# Minibinder variants against a Vulcanisaeta moutnovskia SDR

The target is the short-chain dehydrogenase/reductase SDR from Vulcanisaeta moutnovskia.

Target sequence: MGKLDGRVSMVTGAGSGIGRAIALLFASEGSKVVVTDVNDKGGEETANMIRGNGGDALFVHADVSRASDCENAIREAVKRYGQLDILVNNAGIDLPRASLRLIFLRMSSIRSLA

Starting binder: MKYAAVNLYLPDLKDPDRVPIVDMSGILYDTVEEAEAAARKTEERYRKEYPDMDEYIYYVVPELQ

Modelled complex:
């Protein structure tokens, strides 16, 4: 059993680079992974790599600067997997606590609206 | 090849009022050893600041193409 078994993660900017690496790693640890990116080809490639390794992944096109895209990605994650536990905001600047706090508030709202 | 440290701090899943913390600095390192040292230092700090998390996990990830 992986360290993230039973969890559902969303990784932004996961169509390449560090985001892709995180998505692949989280899936290898047992997490279901929602891959978001503005680049459909790269994002779908990451999702396919996860599935090819026996994992479970969903690609959702999302521009994280648009609130409606973020809301849609969260709805798709909950629709597919019933929950969302972990958010890795890789697409934005990886700032300390202030950036995580904004993501934190959105995840709390999901529980109210799901 | 560059490497990043990712720290993950998970509350008990039964606690609905607490959410995971993901710490990524944006710093890229030339070696796995450097990234791991940074991750361990970050975890040491978080164990003091957030001593009631259920799990403290770090990963070192490569920057993929």
């Amino acid at each position: 059993m992986g360290k993230l078994d039973g969890r559902v993660s969303m990784v932004t900017g996961a169509g390449s680079g560090i985001g892709r690496a995180i998505a692949l790693l989280f899936a290898s640890e047992g997490s279901k992974v929602v891959v978001t990116d503005v680049n459909d080809k790269g994002g779908e490639e990451t999702a396919n790599m996860i599935r090819g390794n026996g994992g479970d992944a969903l690609f959702v096109h999302a521009d994280v600067s648009r609130a409606s895209d973020c809301e849609n990605a969260i709805r798709e994650a909950v629709k597919r997997y019933g929950q969302l536990d972990i958010l890795v905001n890789n697409a934005g600047i990886d700032l300390p606590r202030a950036s995580l706090r904004l993501i934190f508030l959105r995840m709390s709202s999901i529980r109210s609206l799901a | 090849m560059k490497y990043a440290a990712v720290n993950l701090y998970l509350p008990d899943l039964k606690d609905p009022d607490r959410v995971p913390i993901v710490d990524m600095s944006g710093i890229l390192y030339d070696t796995v050893e450097e990234a791991e040292a940074a991750a361990r230092k970050t975890e040491e700090r978080y164990r003091k600041e957030y001593p009631d998390m259920d799990e403290y996990i770090y990963y070192v990830v490569p920057e993929l193409q």

All structures and binding changes here are computed predictions, not measurements.

## The binder's helix and third strand

Problem: Would you expect p.Ala37Glu to loosen the binder's hold on the target?

Solution: No, the predicted hold is about the same. Neither side chain at this helix position touches the target steadily, which probably explains why the added charge is tolerated. The starting binder remains the template, the best design so far.

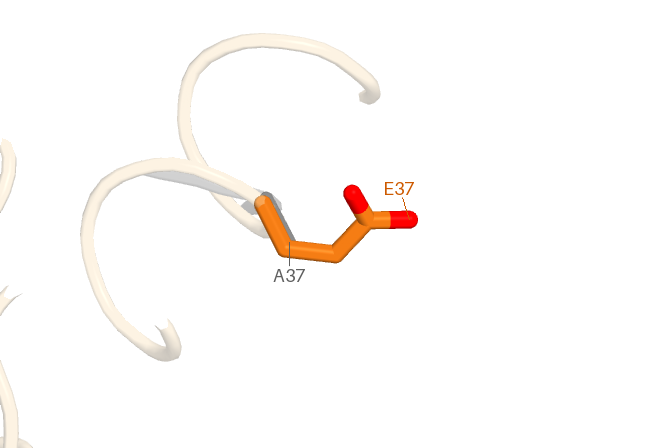
The site of p.Ala37Glu has no target residue nearby; close-ups show old side chains in gray, new ones in orange and target residues in blue. Only one of the repeated predictions is pictured each time, with dashes for its possible hydrogen bonds; some don't hold up in repeat predictions, and the text doesn't count them.

Problem: How would p.Pro62Leu change engagement with the target?

Solution: It greatly weakens predicted engagement. Pro62, in the third strand, only grazes target Gly17, Ile18 and Ala21, yet leucine leaves no reliable binding pose. Proline's compact, backbone-restraining ring may position its neighbours.

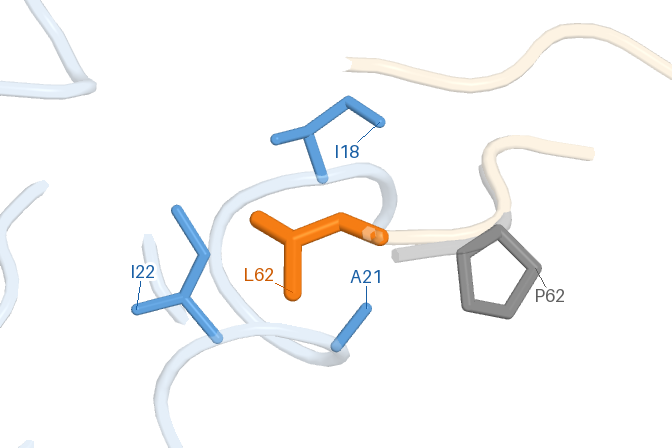
The p.Pro62Leu variant is overlaid on the template's pose beside target Ile18, Ala21 and Ile22.

Problem: Label p.Glu63Ala as gain, loss or neutral for binding.

Solution: A predicted loss. Glu63, in the following loop, rests against target Ile18. Alanine removes both reach and charge, and the pose becomes uncertain.

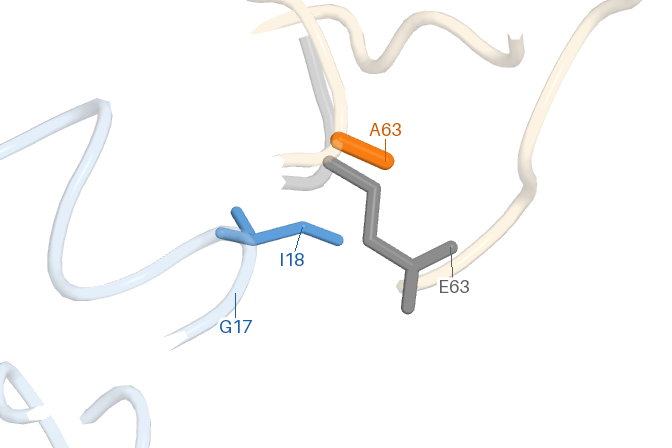
The p.Glu63Ala replacement appears with target Gly17 and Ile18.

Problem: Evaluate p.Val61Met against the template.

Solution: It probably underperforms by a wide margin. Val61, in the third strand, fits against Ile18, Ala21 and Ile22 on a target helix. Methionine yields no dependable pose, suggesting that this hydrophobic patch suits a short, branched side chain better than a long, flexible one.

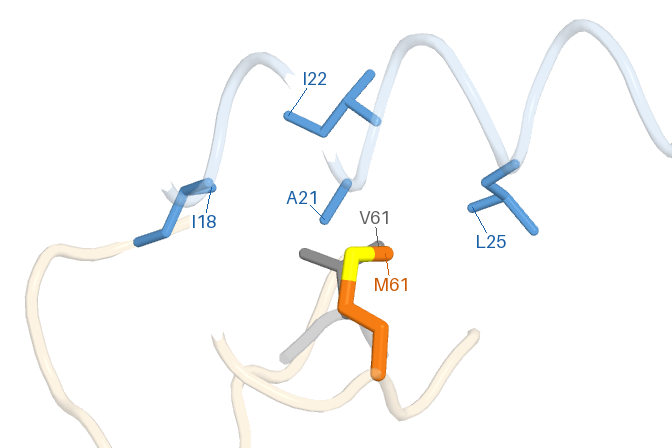
Target Ile18, Ala21, Ile22 and Leu25 accompany p.Val61Met.

Problem: How should p.Glu49Phe rank against the template?

Solution: Below it in predicted binding. Glu49, on the binder's helix, brushes target Arg97, while phenylalanine makes no lasting contact. Losing a weak attraction between opposite charges may contribute.

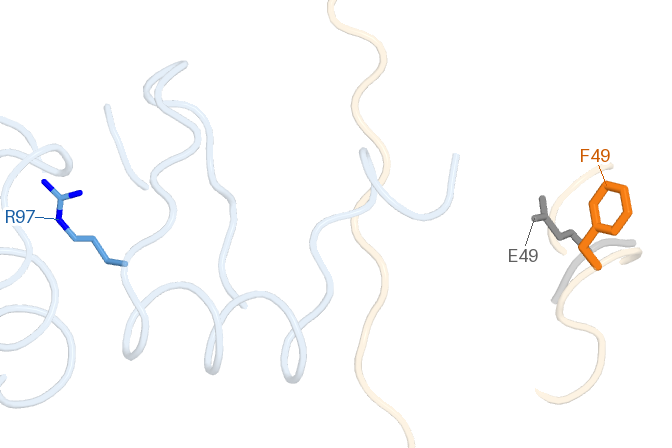
The p.Glu49Phe replacement is shown with target Arg97.

Problem: Does p.Thr42Ile cost any binding?

Solution: No, it gains predicted binding and becomes the template. Neither residue at this helix position contacts the target steadily, but binder Val6 now reaches target Phe26. The more hydrophobic isoleucine may settle the binder's own fold, though the contacts do not establish a cause.

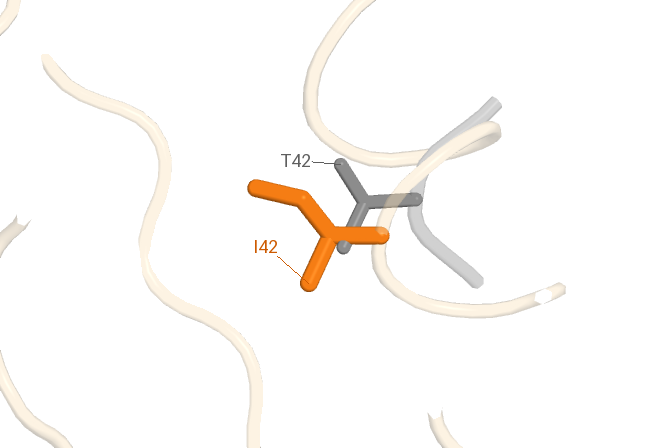
No target residue lies close enough to p.Thr42Ile to be drawn.

## Around the target's Ile18 helix

Problem: Would you expect p.Glu63Met to loosen the hold?

Solution: Yes, the modelled hold loosens sharply. In this template, Glu63 lies against target Gly17 and Ile18. Methionine has similar reach but gives no trustworthy pose, so length alone seems insufficient.

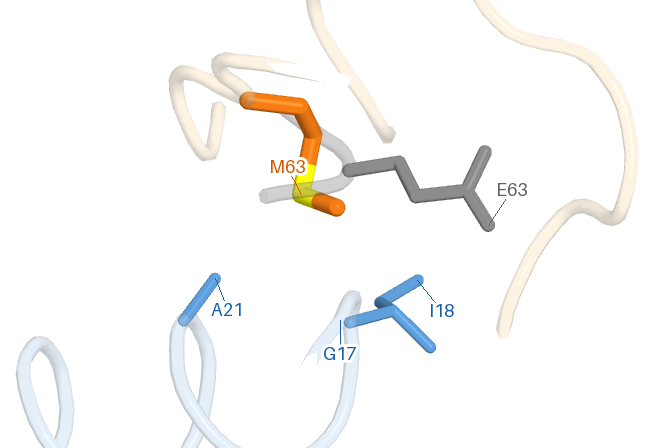
Target Gly17, Ile18 and Ala21 accompany p.Glu63Met.

Problem: How would p.Leu64Ile change engagement?

Solution: Predicted engagement is essentially unchanged, and the template keeps leucine. Both isomers at this loop position touch target Arg20 and Ala21. A backbone hydrogen bond to target Gly17 disappears, apparently at little cost.

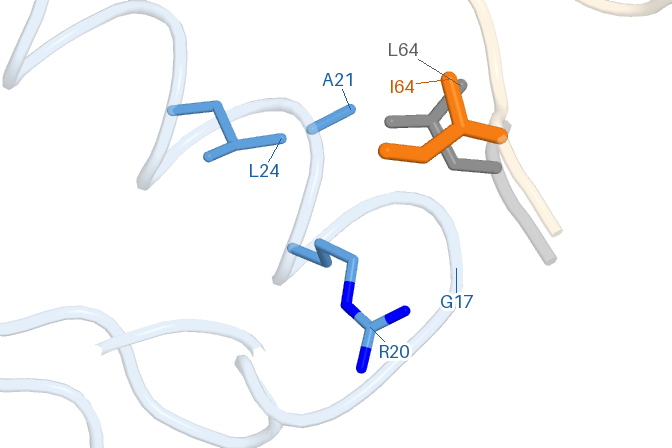
The p.Leu64Ile replacement appears with target Gly17, Arg20, Ala21 and Leu24.

Problem: Label p.Ala4Phe as gain, loss or neutral.

Solution: A large predicted loss. Ala4, in the first strand, sits against target Ile18. With phenylalanine there is no convincing pose, plausibly because the ring overfills a space suited to a methyl group.

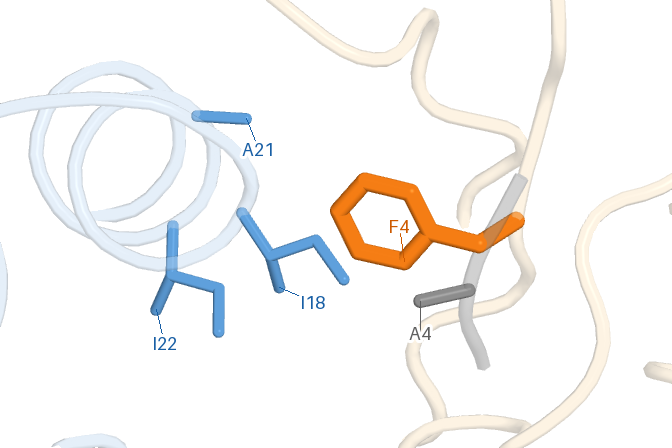
Target Ile18, Ala21 and Ile22 accompany p.Ala4Phe.

Problem: Evaluate p.Pro62Trp against the template.

Solution: It probably falls far short. Proline's light touch on target Ile18 and Ala21 gives way to an uncertain pose. As with leucine, added bulk or lost backbone restraint could be responsible.

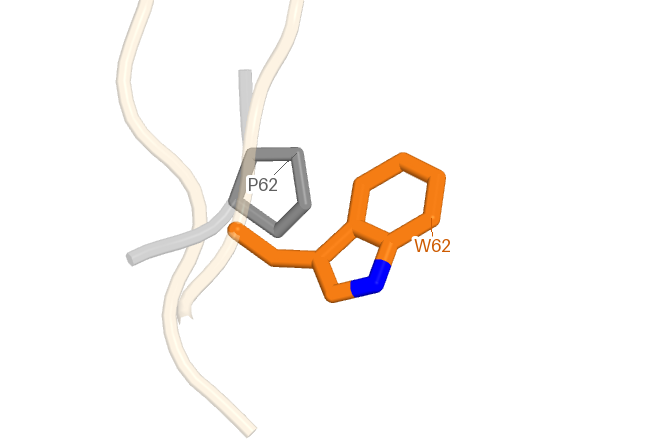
The p.Pro62Trp replacement is shown without target residues, as none is close enough.

## The binder's loops and second strand

Problem: How should p.Leu13Ile rank against the template?

Solution: Below it, by prediction. Leu13, in a loop, lies against target Gly6 and Arg7; isoleucine retains only Arg7. Binder Pro20 picks up target Ile86, but binder Val6 loses target Phe26. Branching nearer the backbone may fit this surface less well.

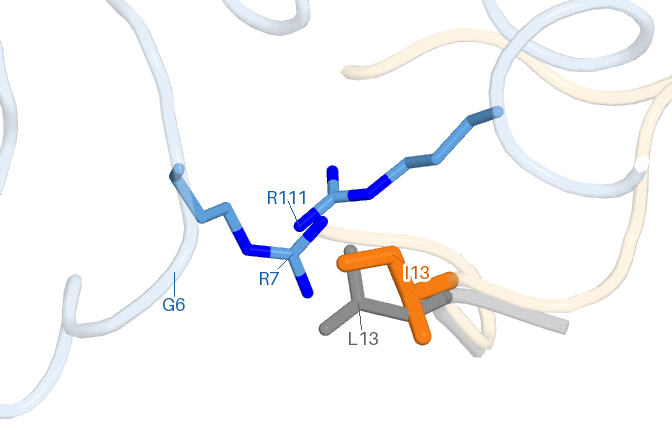
For p.Leu13Ile, the template is overlaid on the variant's pose beside target Gly6, Arg7 and Arg111.

Problem: Does p.Glu63Trp cost any binding?

Solution: Yes, much predicted binding is lost. Glutamate's contacts with target Gly17 and Ile18 give way to an unreliable pose. A large aromatic surface appears to be no substitute.

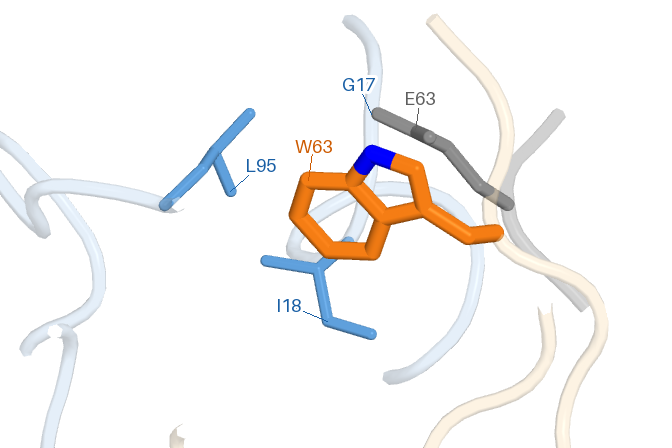
Target Gly17, Ile18 and Leu95 accompany p.Glu63Trp.

Problem: Would you expect p.Leu13Ala to loosen the hold?

Solution: Yes, the computed hold loosens. Alanine loses target Gly6 and scarcely reaches Arg7. Although binder Pro20 gains target Ile86, binder Leu10 loses it, and binder Val6 and Leu8 lose target Phe26. Together with isoleucine, this suggests that leucine's reach and shape help seat the first strand.

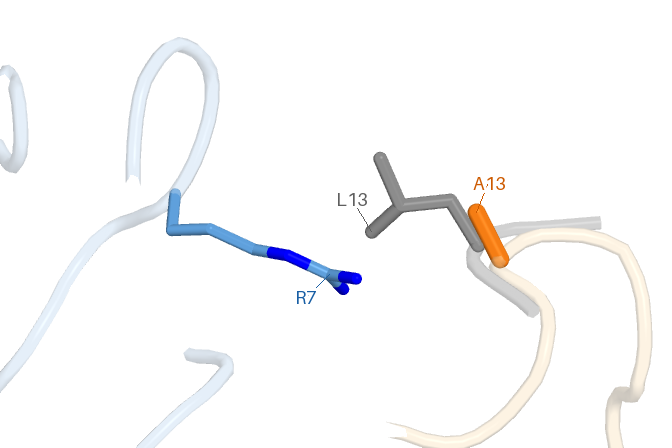
For p.Leu13Ala, the template is overlaid on the variant's pose beside target Arg7.

Problem: How would p.Glu63Asn change engagement?

Solution: It greatly weakens predicted engagement. Asparagine keeps target Ile18 but loses Gly17. Binder Pro62 gains target Ala21, while binder Val6 loses target Phe26 and binder Pro11 loses its backbone hydrogen bond to target Arg7. Every replacement tried here removes a negative charge, which may matter, although no salt bridge explains it.

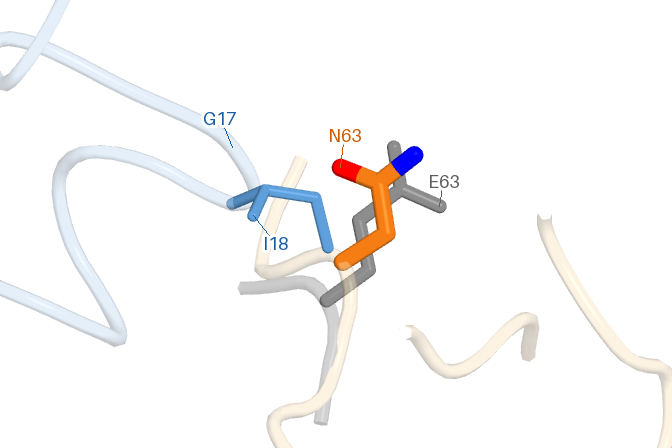
The p.Glu63Asn replacement appears with target Gly17 and Ile18.

Problem: Label p.Val19Pro as gain, loss or neutral.

Solution: A large predicted loss. In the template, loop residue Val19 has no steady target contact. Proline touches target Phe104 and binder Pro20 gains target Ile86, but the pose shifts. Three binder-to-target links disappear: Val6 to Phe26, Leu10 to Ile86, and Pro11's hydrogen bond to Arg7. Consecutive prolines may constrain the loop unfavorably.

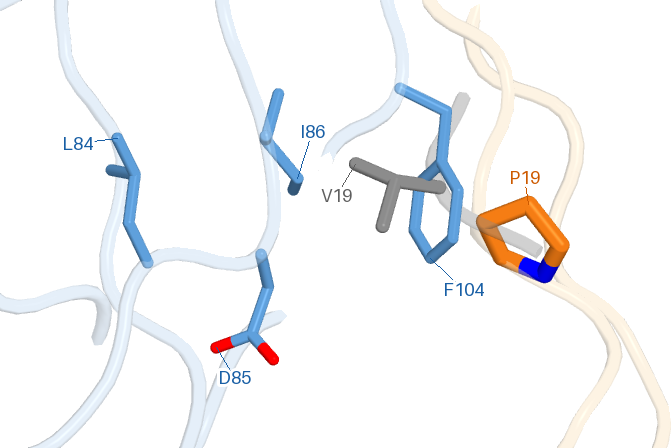
Target Leu84, Asp85, Ile86 and Phe104 accompany p.Val19Pro.

Problem: Evaluate p.Pro20Val against the template.

Solution: It probably outperforms the template, and it is carried forward. Pro20, in the second strand, rests on target Asp85 but has no backbone NH to donate. Valine forms backbone hydrogen bonds with target Asp85 and Leu87. Binder Asp23 gains a hydrogen bond to target Asn89 and a salt bridge to Arg97, while binder Met24 bonds to Asn89 backbone to backbone. Restoring the NH with a strand-favoring residue likely lets the two proteins' strands pair.

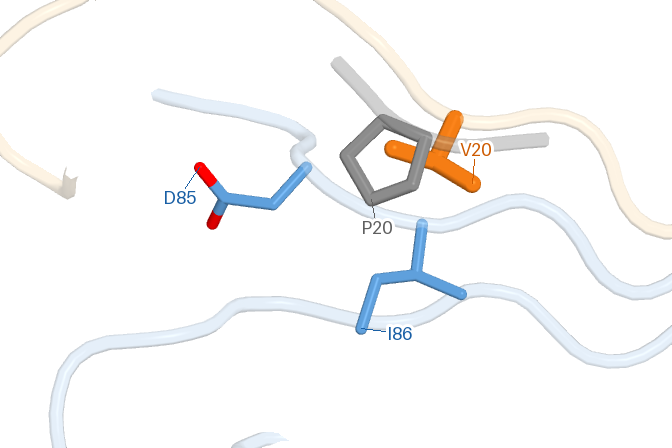
The p.Pro20Val replacement appears with target Asp85 and Ile86.

## The whole interface

The best design combines p.Thr42Ile and p.Pro20Val. Its predicted binding is far better than the starting binder's, and its interface is modelled with confidence.

Final binder: MKYAAVNLYLPDLKDPDRVVIVDMSGILYDTVEEAEAAARKIEERYRKEYPDMDEYIYYVVPELQ

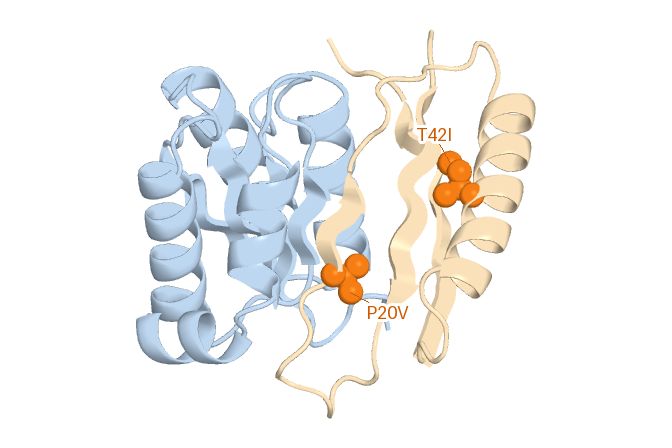
The final complex shows the target in pale blue, the binder in pale orange and the changed side chains as orange spheres.

The predictions favor a binder strand that pairs with the target's Asp85 to Asn89 segment through the backbones of Val20, Val22 and Met24, with acidic Asp23 facing target Arg97. They also favor hydrophobic coverage: binder Val6, Leu8, Leu10 and Tyr59 across target Ile22, Phe26 and Ile86, small Ala4 and compact Val61 at target Ile18, and Leu13 beside target Gly6 and Arg7.

Elsewhere on the binder, they favor Ile42, Glu49, Pro62 and Glu63, and tolerate glutamate at 37 or isoleucine at 64. They argue against proline at 19 or 20, larger side chains at 4, 61 or 62, shortening or reshaping Leu13, and uncharged replacements for Glu63.